The starting design is a 115-residue nanobody (VHH) modelled against a putative phage metallopeptidase domain-containing protein from Bacillota. Structures and outcomes here all come from computation, not from an assay.

Target sequence: MGYEKSPRVREIAEALIDDHHPHLKDAKELIEYYVRDDSGVDWTGKCKKCTSFERFLTGKMFHIFIIELAFEAWQIEKLKALLDHELCHIQRKTGMEVINPSTGKIIRKEWAKKDDPDNWYLREHDVEEFSDVIHRHGLWEHGIEKFAEAVREAEYQMTIYDAEHEQELKRAQ

Starting nanobody: QVQLVESGGGLVQAGGSLRLSCAASGFTGNPPVMAWYRQAPGKEREWVAAIYSDGGTTKYADSVKGRFTISRDNAKNTVYLQMNSLKPEDTAVYYCYVIGWRIYWGQGTQVTVSA

Predicted complex (target, then binder):
Amino acid sequence: MGYEKSPRVREIAEALIDDHHPHLKDAKELIEYYVRDDSGVDWTGKCKKCTSFERFLTGKMFHIFIIELAFEAWQIEKLKALLDHELCHIQRKTGMEVINPSTGKIIRKEWAKKDDPDNWYLREHDVEEFSDVIHRHGLWEHGIEKFAEAVREAEYQMTIYDAEHEQELKRAQ
Amino acid sequence: QVQLVESGGGLVQAGGSLRLSCAASGFTGNPPVMAWYRQAPGKEREWVAAIYSDGGTTKYADSVKGRFTISRDNAKNTVYLQMNSLKPEDTAVYYCYVIGWRIYWGQGTQVTVSA
């Protein structure tokens, strides 16, 4: 089978949407999830915006593909990271800010209407750069600096986890 | 930099055996999946076998079950394909591939099985 809808991939992705992708919460049905074979590709996950004809056929705005062997072989946390990565590609325009009429302050941001395909677009990665360039020139661009901050925070959290894990092992002895 | 180096192809008579190897370098840790495809002249690529990083979970195409054995050495990140009871229909270029964050393909090694 070249392509197959995957309820399991959908289950994982929709949990990620609930936790991390508020612009998708009311639009979960507009995304379809497939597992496919690895023939002819070099990626393990892919997010595509549907063409007008694909929307006519499927009623979907986006398709997400995961390679079957990766889906079967990877641990759940790696699968979550892959799906979170693909969901990050799905972005939605804002429609209107909701303002408190008494204070003039913004209460919330409304997302554009989900049924208009022009309100959806694919977001590019935060950074596309060579490590050699970073080594030679440092954090020369804001997107690279923002990415580096995320890495430093992730490394800090692992250090805390390792220290807490070591204490647990010592108490058990 | 990921590199895949296949070896072990050649010419063999029907009923014979060959062992293919593919050494993968440039990975941190063990790739989750190592696998083989084959392509005969004028045909589409055909999946052959896959092995997961646990070294024990294997999958085979029906056309090779019972004749081919896939294995891997995680210390060397090398995958092997032991091909027994070879048939002329097994004649193809055999491609190693590895699934990590991306899919990486080898350049292929020729296996020719004469009648």
């Amino acid at each position: 089978m070249g392509y197959e809808k995957s309820p399991r991939v959908r289950e994982i992705a929709e949990a990620l949407i609930d936790d991390h992708h508020p612009h998708l919460k009311d639009a979960k049905e507009l995304i379809e999830y497939y597992v496919r074979d690895d023939s002819g590709v070099d990626w393990t996950g892919k997010c595509k915006k549907c063409t007008s004809f694909e929307r006519f056929l499927t009623g979907k705005m986006f398709h997400i593909f995961i390679i079957e062997l990766a889906f079967e072989a990877w641990q759940i946390e790696k699968l979550k990271a892959l799906l979170d990565h693909e969901l990050c590609h799905i972005q939605r325009k804002t429609g209107m800010e909701v303002i408190n009429p008494s204070t003039g302050k913004i209460i919330r941001k409304e997302w554009a209407k989900k049924d208009d395909p022009d309100n959806w677009y694919l977001r590019e990665h935060d950074v596309e750069e060579f490590s050699d360039v970073i080594h030679r020139h440092g954090l020369w661009e804001h997107g690279i600096e923002k990415f580096a901050e995320a890495v430093r925070e992730a490394e800090y959290q692992m250090t805390i986890y390792d220290a807490e894990h070591e204490q647990e092992l010592k108490r058990a002895q | 930099q990921v590199q895949l180096v296949e070896s072990g192809g050649g010419l063999v008579q029907a009923g014979g055996s060959l062992r293919l190897s593919c050494a993968a370098s440039g990975f941190t840790g063990n790739p989750p999946v190592m696998a083989w495809y084959r392509q005969a002249p004028g045909k589409e690529r055909e999946w052959v076998a896959a092995i997961y990083s646990d070294g024990g979970t294997t999958k085979y195409a029906d056309s090779v079950k019972g004749r081919f054995t896939i294995s891997r050495d995680n210390a060397k990140n090398t995958v092997y394909l032991q091909m027994n009871s070879l048939k002329p229909e097994d004649t193809a270029v055999y491609y190693c591939y590895v699934i990590g964050w991306r899919i990486y393909w080898g350049q292929g090694t020729q296996v020719t099985v004469s009648a």

Numbering runs sequentially along each chain, not by an antibody scheme. The nanobody's CDR3 lies along a target loop: Y97 hydrogen-bonds to target D38, R102 forms a salt bridge with target D42, and I103 pairs backbones with D42. Framework residues Y37 and W105 also hydrogen-bond to this loop.

Nearby, nanobody V33, A50 and I99 surround L69 on a target helix, while Y52 and K59 meet target E72. Nanobody P32 and W101 both touch target W74. Each mutant is made from the best design so far, called the current lead, and compared with it.

## Mutant 1: P32D

Aspartate replaces the CDR1 proline that rests against target W74. The modelled interface improves greatly, and this mutant becomes the current lead.

D32 still touches W74, now hydrogen-bonds to it, and forms a salt bridge with target K78. Nanobody W101 also gains contact with target A81. The likely advantage is that a carboxylate can pair with the indole NH and the lysine's charge, which proline cannot do.

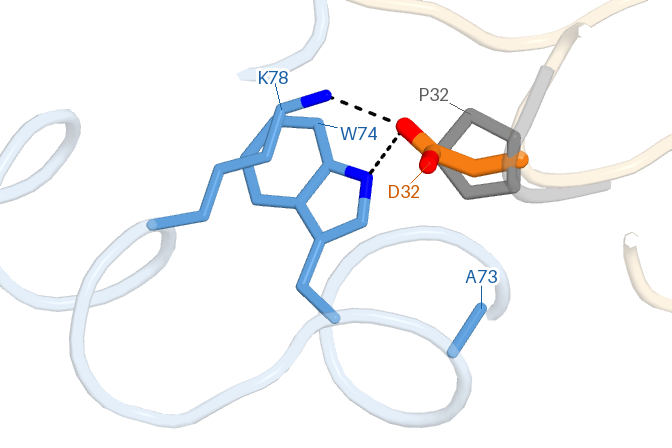
P32D is shown with the old side chain in gray, the new one in orange, and target A73, W74 and K78 in blue. The close-ups each come from a single predicted structure, whose polar contacts are dashed; the text counts only contacts that most of the models share.

## Mutant 2: R102N

This CDR3 mutation swaps the arginine paired with target D42 for a shorter, neutral asparagine. The calculation sees essentially no difference, and the lead keeps R102.

N102 only grazes target D42, W43 and T44, while nanobody W101 picks up contact with target W74. The salt bridge appears dispensable, or else the new tryptophan contact offsets its loss.

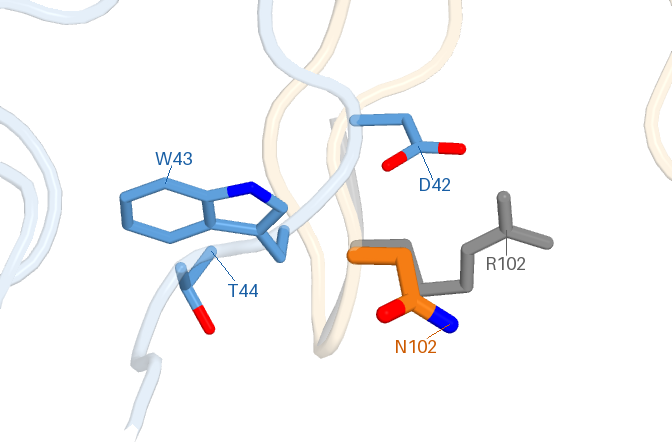
R102N is shown with target D42, W43 and T44.

## Mutant 3: Y52F

In the current lead, CDR2 residue Y52 lies against target A73, without the hydrogen bond to E72 seen at the start. Removing its hydroxyl is predicted to boost binding, and F52 joins D32 in the lead.

The phenylalanine covers both E72 and A73 on the target helix. A hydroxyl without a partner is costly to shield from water, so the plain ring may simply settle there more easily.

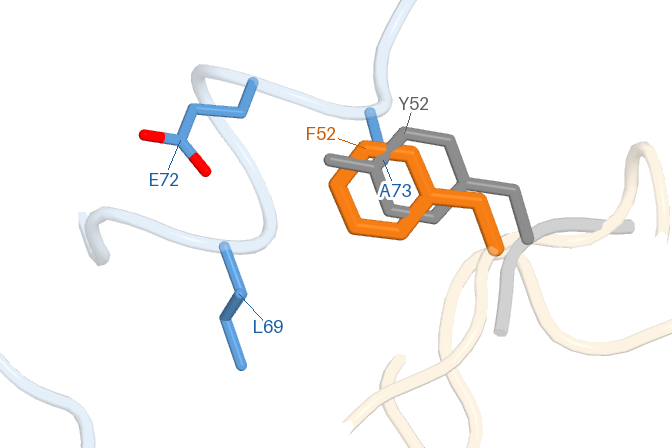
Y52F is shown with target L69, E72 and A73.

## Mutant 4: A50E

The small CDR2 alanine touching target L69 becomes glutamate. This mutant scores far below the current lead and is dropped.

E50 sits close to the like charge of target E72, and nanobody W105 loses its hydrogen bond to the target V41 backbone. Repulsion probably contributes, along with the cost of placing a larger, charged group beside a leucine.

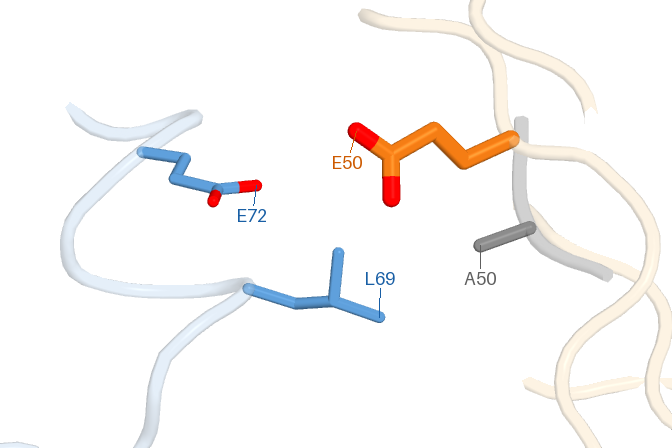
A50E is shown with target L69 and E72.

## Mutant 5: Y97K

Lysine takes the place of the CDR3 tyrosine that lies against target D38 and hydrogen-bonds to it. The modelled interface deteriorates sharply, so Y97 stays.

K97 does form a salt bridge with D38, and nanobody G100 and W101 gain contacts with target T44 and H85, respectively. However, the links from nanobody R102 to target D42, I103 to I67, and W105 to V41 disappear. The new charge pair seems to come at the expense of the surrounding fit.

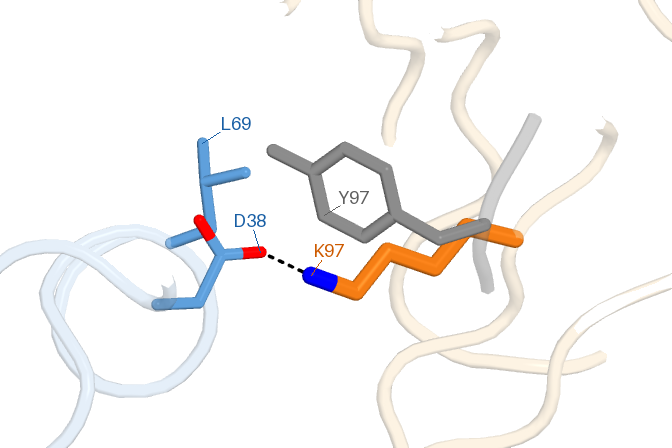
Y97K is shown with target D38 and L69.

## Mutant 6: Y97D

The same tyrosine, partner to target D38, now becomes aspartate. The mutant scores about level with the current lead, which is left unchanged.

D97 puts a negative charge near D38, ordinarily an unfavorable arrangement. Meanwhile, nanobody Y37 gains a hydrogen bond to the D38 backbone, I99 reaches D38, and K59 touches target L69. These may compensate, but the contacts do not clearly explain the tolerance.

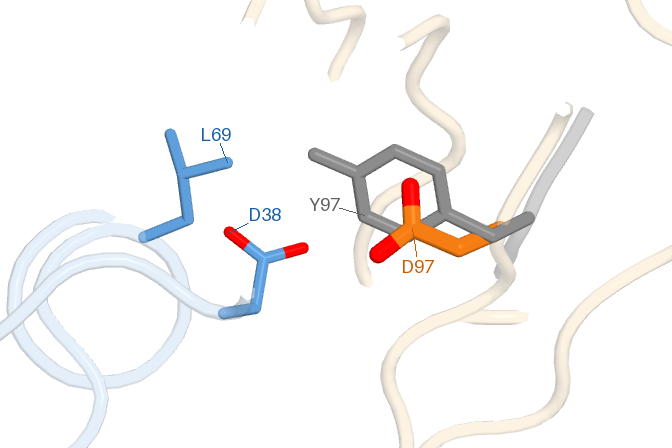
Y97D is shown with target D38 and L69.

## Mutant 7: D32G

Glycine removes the CDR1 side chain that engages target W74 and K78. The change is disfavored by the calculation, and D32 is retained.

G32 merely brushes target A73, with the hydrogen bond and salt bridge gone. This suggests that the earlier gain owes something to aspartate's own interactions, beyond any benefit of removing a rigid proline.

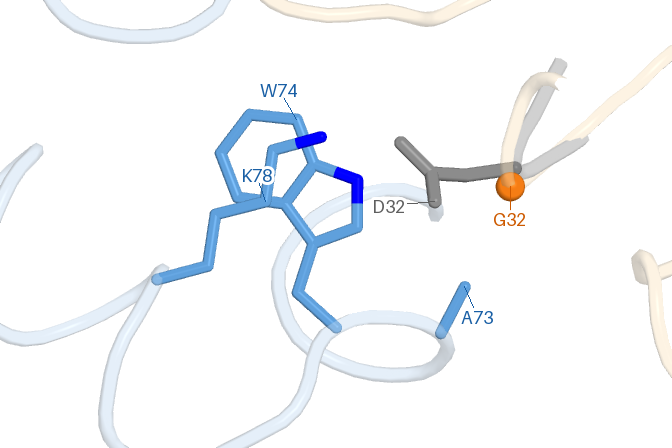
D32G is shown with target A73, W74 and K78.

## Mutant 8: F52V

The CDR2 ring spanning target E72 and A73 is exchanged for valine. Predicted binding diminishes greatly, and the lead keeps its phenylalanine.

V52 reaches A73 but not E72, and added contact between nanobody W101 and target W74 does not make up the difference. Since valine trails both aromatic residues tried here, the site probably needs the breadth of a ring as well as hydrophobicity.

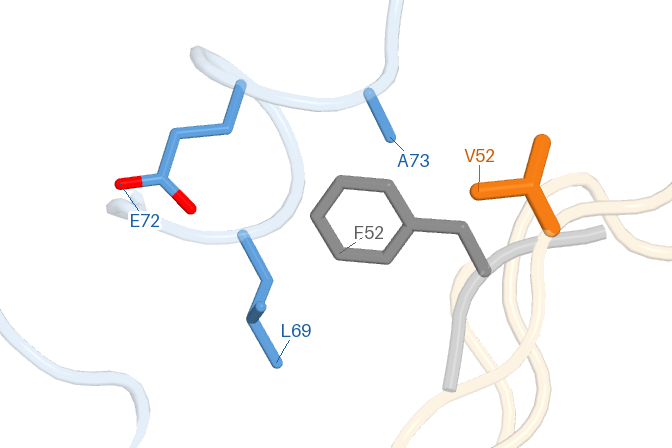
F52V is shown with target L69, E72 and A73.

## Mutant 9: Y97G

This mutation strips away the whole side chain that meets target D38. The result is strongly disfavored by the calculation and is not carried forward.

G97 has no stable contact with the target. Nanobody I99, G100 and I103 find new partners, but I103 leaves target W43 and I67, and D32 loses its hydrogen bond to target W74. Emptying this position apparently lets CDR3 shift, with effects reaching CDR1.

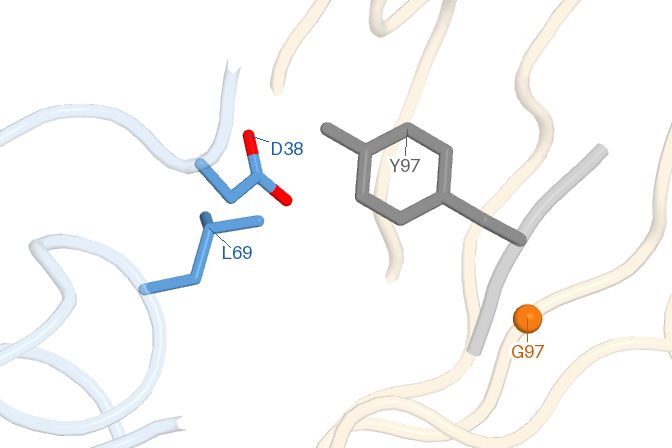
Y97G is shown with target D38 and L69.

## Mutant 10: I103M

CDR3 residue I103 pairs backbones with target D42 and nestles against D42, W43 and I67. With methionine in its place, the mutant scores below the current lead and is set aside.

M103 keeps all these interactions and adds target D38, while nanobody W101 reaches target H85. The contacts alone do not explain the decline. One possibility is that flexible, unbranched methionine fits less snugly than isoleucine.

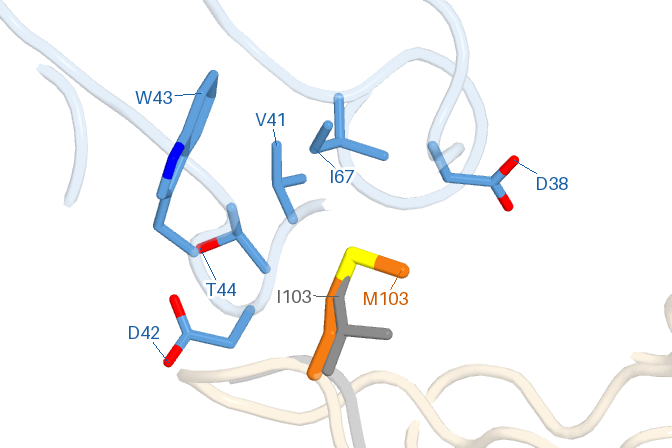
I103M is shown with target D38, V41, D42, W43, T44 and I67.

## Mutant 11: I103V

Valine retains the branching of the isoleucine touching target D42, W43 and I67, but is one carbon shorter. The modelled interface deteriorates markedly, so I103 remains.

V103 holds on to D42, including the backbone hydrogen bond, but no longer reaches W43 or I67. Nanobody I99 picks up target I67 and A70, and Y97 touches target L69, without rescuing the design. Isoleucine's extra reach into this hydrophobic patch seems important.

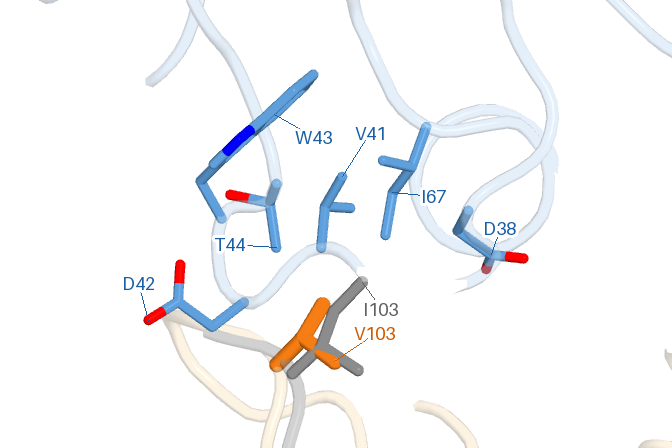
I103V is shown with target D38, V41, D42, W43, T44 and I67.

## Mutant 12: I99L

The CDR3 isoleucine resting on target L69 changes to its isomer, leucine. This is predicted to diminish binding, and the lead is unaltered.

L99 contacts target A70 and W74 instead of L69. Nanobody Y97 moves onto L69, but V33 loses it, while W101 and I103 lose target L82 and W43, respectively. Moving the branch point appears enough to disturb neighboring hydrophobic contacts.

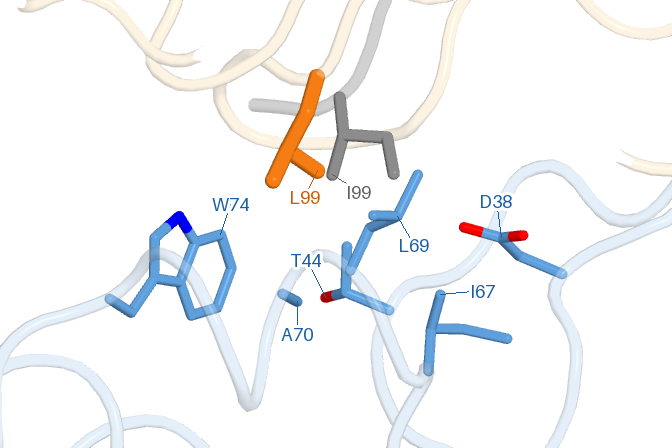
I99L is shown with target D38, T44, I67, L69, A70 and W74.

## Mutant 13: I103K

Lysine replaces the isoleucine seated among target D42, W43 and I67. The calculation heavily disfavors this mutant, and it is discarded.

The model cannot place the nanobody with confidence, so there are no new contacts to interpret. A charged, flexible side chain is plausibly a poor match for W43 and I67, even with acidic residues nearby.

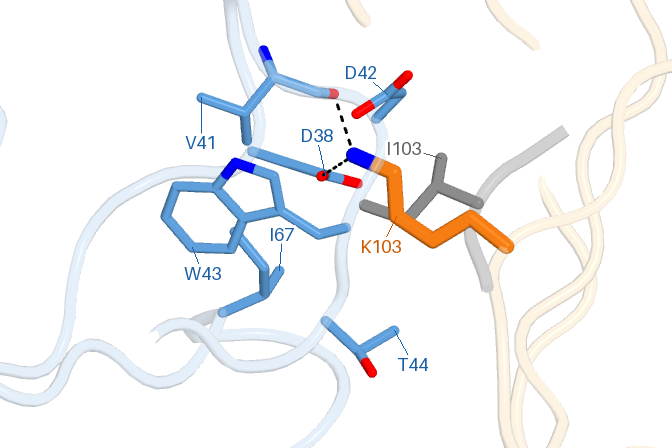
I103K is shown with target D38, V41, D42, W43, T44 and I67.

## Mutant 14: V33Y

A bulky tyrosine replaces the CDR1 valine that touches target L69. The mutant scores well below the current lead, which keeps V33.

Y33 still contacts L69, but nanobody A50 no longer does, and both F52 and K59 lose target E72. Nanobody Y97, W101 and I103 gain contacts elsewhere. The ring probably crowds CDR2 away from the target helix.

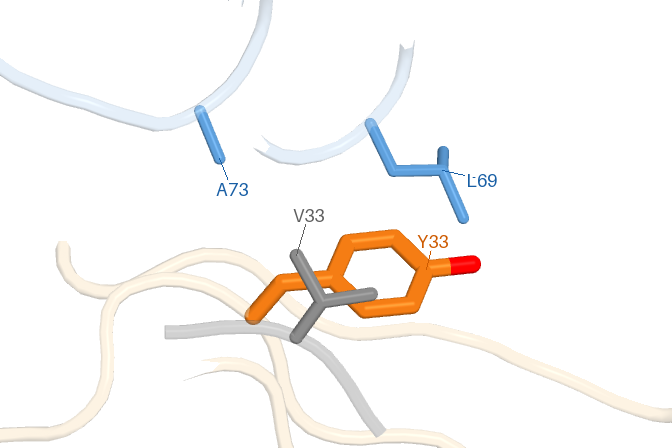
V33Y is shown with target L69 and A73.

## Mutant 15: Y97R

Arginine is substituted for the tyrosine hydrogen-bonded to target D38. Predicted binding falls steeply, and the mutation is not kept.

R97 forms a salt bridge with D38 and hydrogen-bonds to the target backbone at D38 and V41. As with lysine, nanobody G100 and W101 gain target T44 and H85. Yet W101 loses its backbone hydrogen bond to T44, and R102 and I103 lose their polar links to target D42. Good local chemistry again seems to pull CDR3 out of alignment.

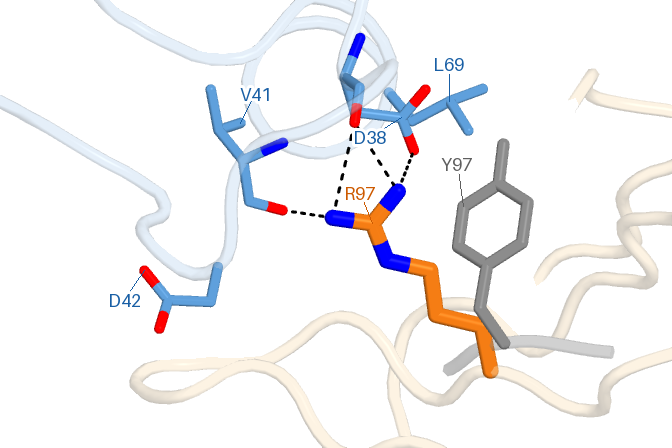
Y97R is shown with target D38, V41, D42 and L69.

## Mutant 16: Y97F

Phenylalanine keeps the ring that lies against target D38 but lacks the hydroxyl that bonds to it. The modelled interface deteriorates substantially, leaving Y97 in the lead.

F97 touches target D38 and L69 without the hydrogen bond. Nanobody A50 loses L69, and I99 gains target A70. Unlike the hydroxyl at position 52, this one has a partner and probably helps position the ring. The bond cannot be a strict requirement, though, since aspartate is tolerated.

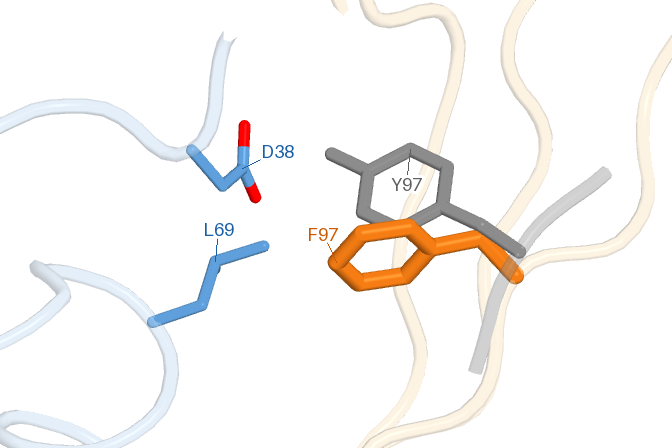
Y97F is shown with target D38 and L69.

## What the predictions favor

The best design overall carries P32D and Y52F. It scores far above the starting nanobody, and its predicted interface is moderately confident.

Final nanobody: QVQLVESGGGLVQAGGSLRLSCAASGFTGNPDVMAWYRQAPGKEREWVAAIFSDGGTTKYADSVKGRFTISRDNAKNTVYLQMNSLKPEDTAVYYCYVIGWRIYWGQGTQVTVSA

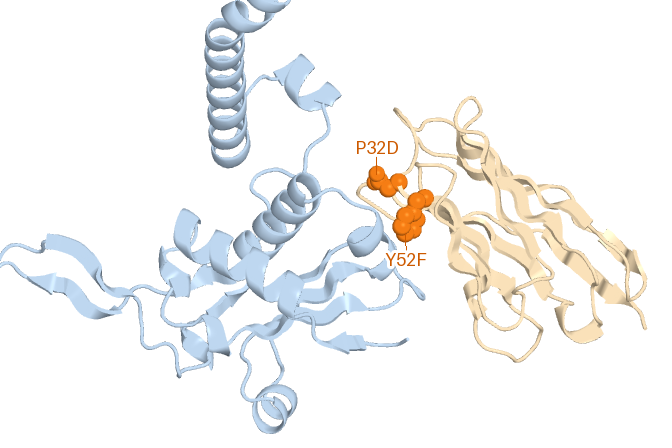
The whole final complex is shown with the target in pale blue, the nanobody in pale orange, and the side chains changed by P32D and Y52F as orange spheres.

The predictions favor aspartate at nanobody position 32, facing target W74 and K78, and a nonpolar aromatic ring at 52, across target E72 and A73. Around target L69, they favor compact, hydrophobic side chains: valine at 33, alanine at 50 and isoleucine at 99.

Along the target loop, isoleucine suits nanobody position 103 best, reaching target W43 and I67 while pairing backbones with D42. At 97, tyrosine is matched only by aspartate, for unclear reasons, and 102 accepts asparagine. Nanobody K59, W101 and W105 also contribute contacts but are untested.

The calculations argue against extra bulk at 33, an acid at 50, shorter side chains at 52 or 103, and even conservative swaps at 99 and 103. They also disfavor glycine at 32 or 97, phenylalanine at 97, and positive charge at 97 or 103. Despite its acidic loop, this target appears to reward a well-seated CDR3 more than an added salt bridge to D38.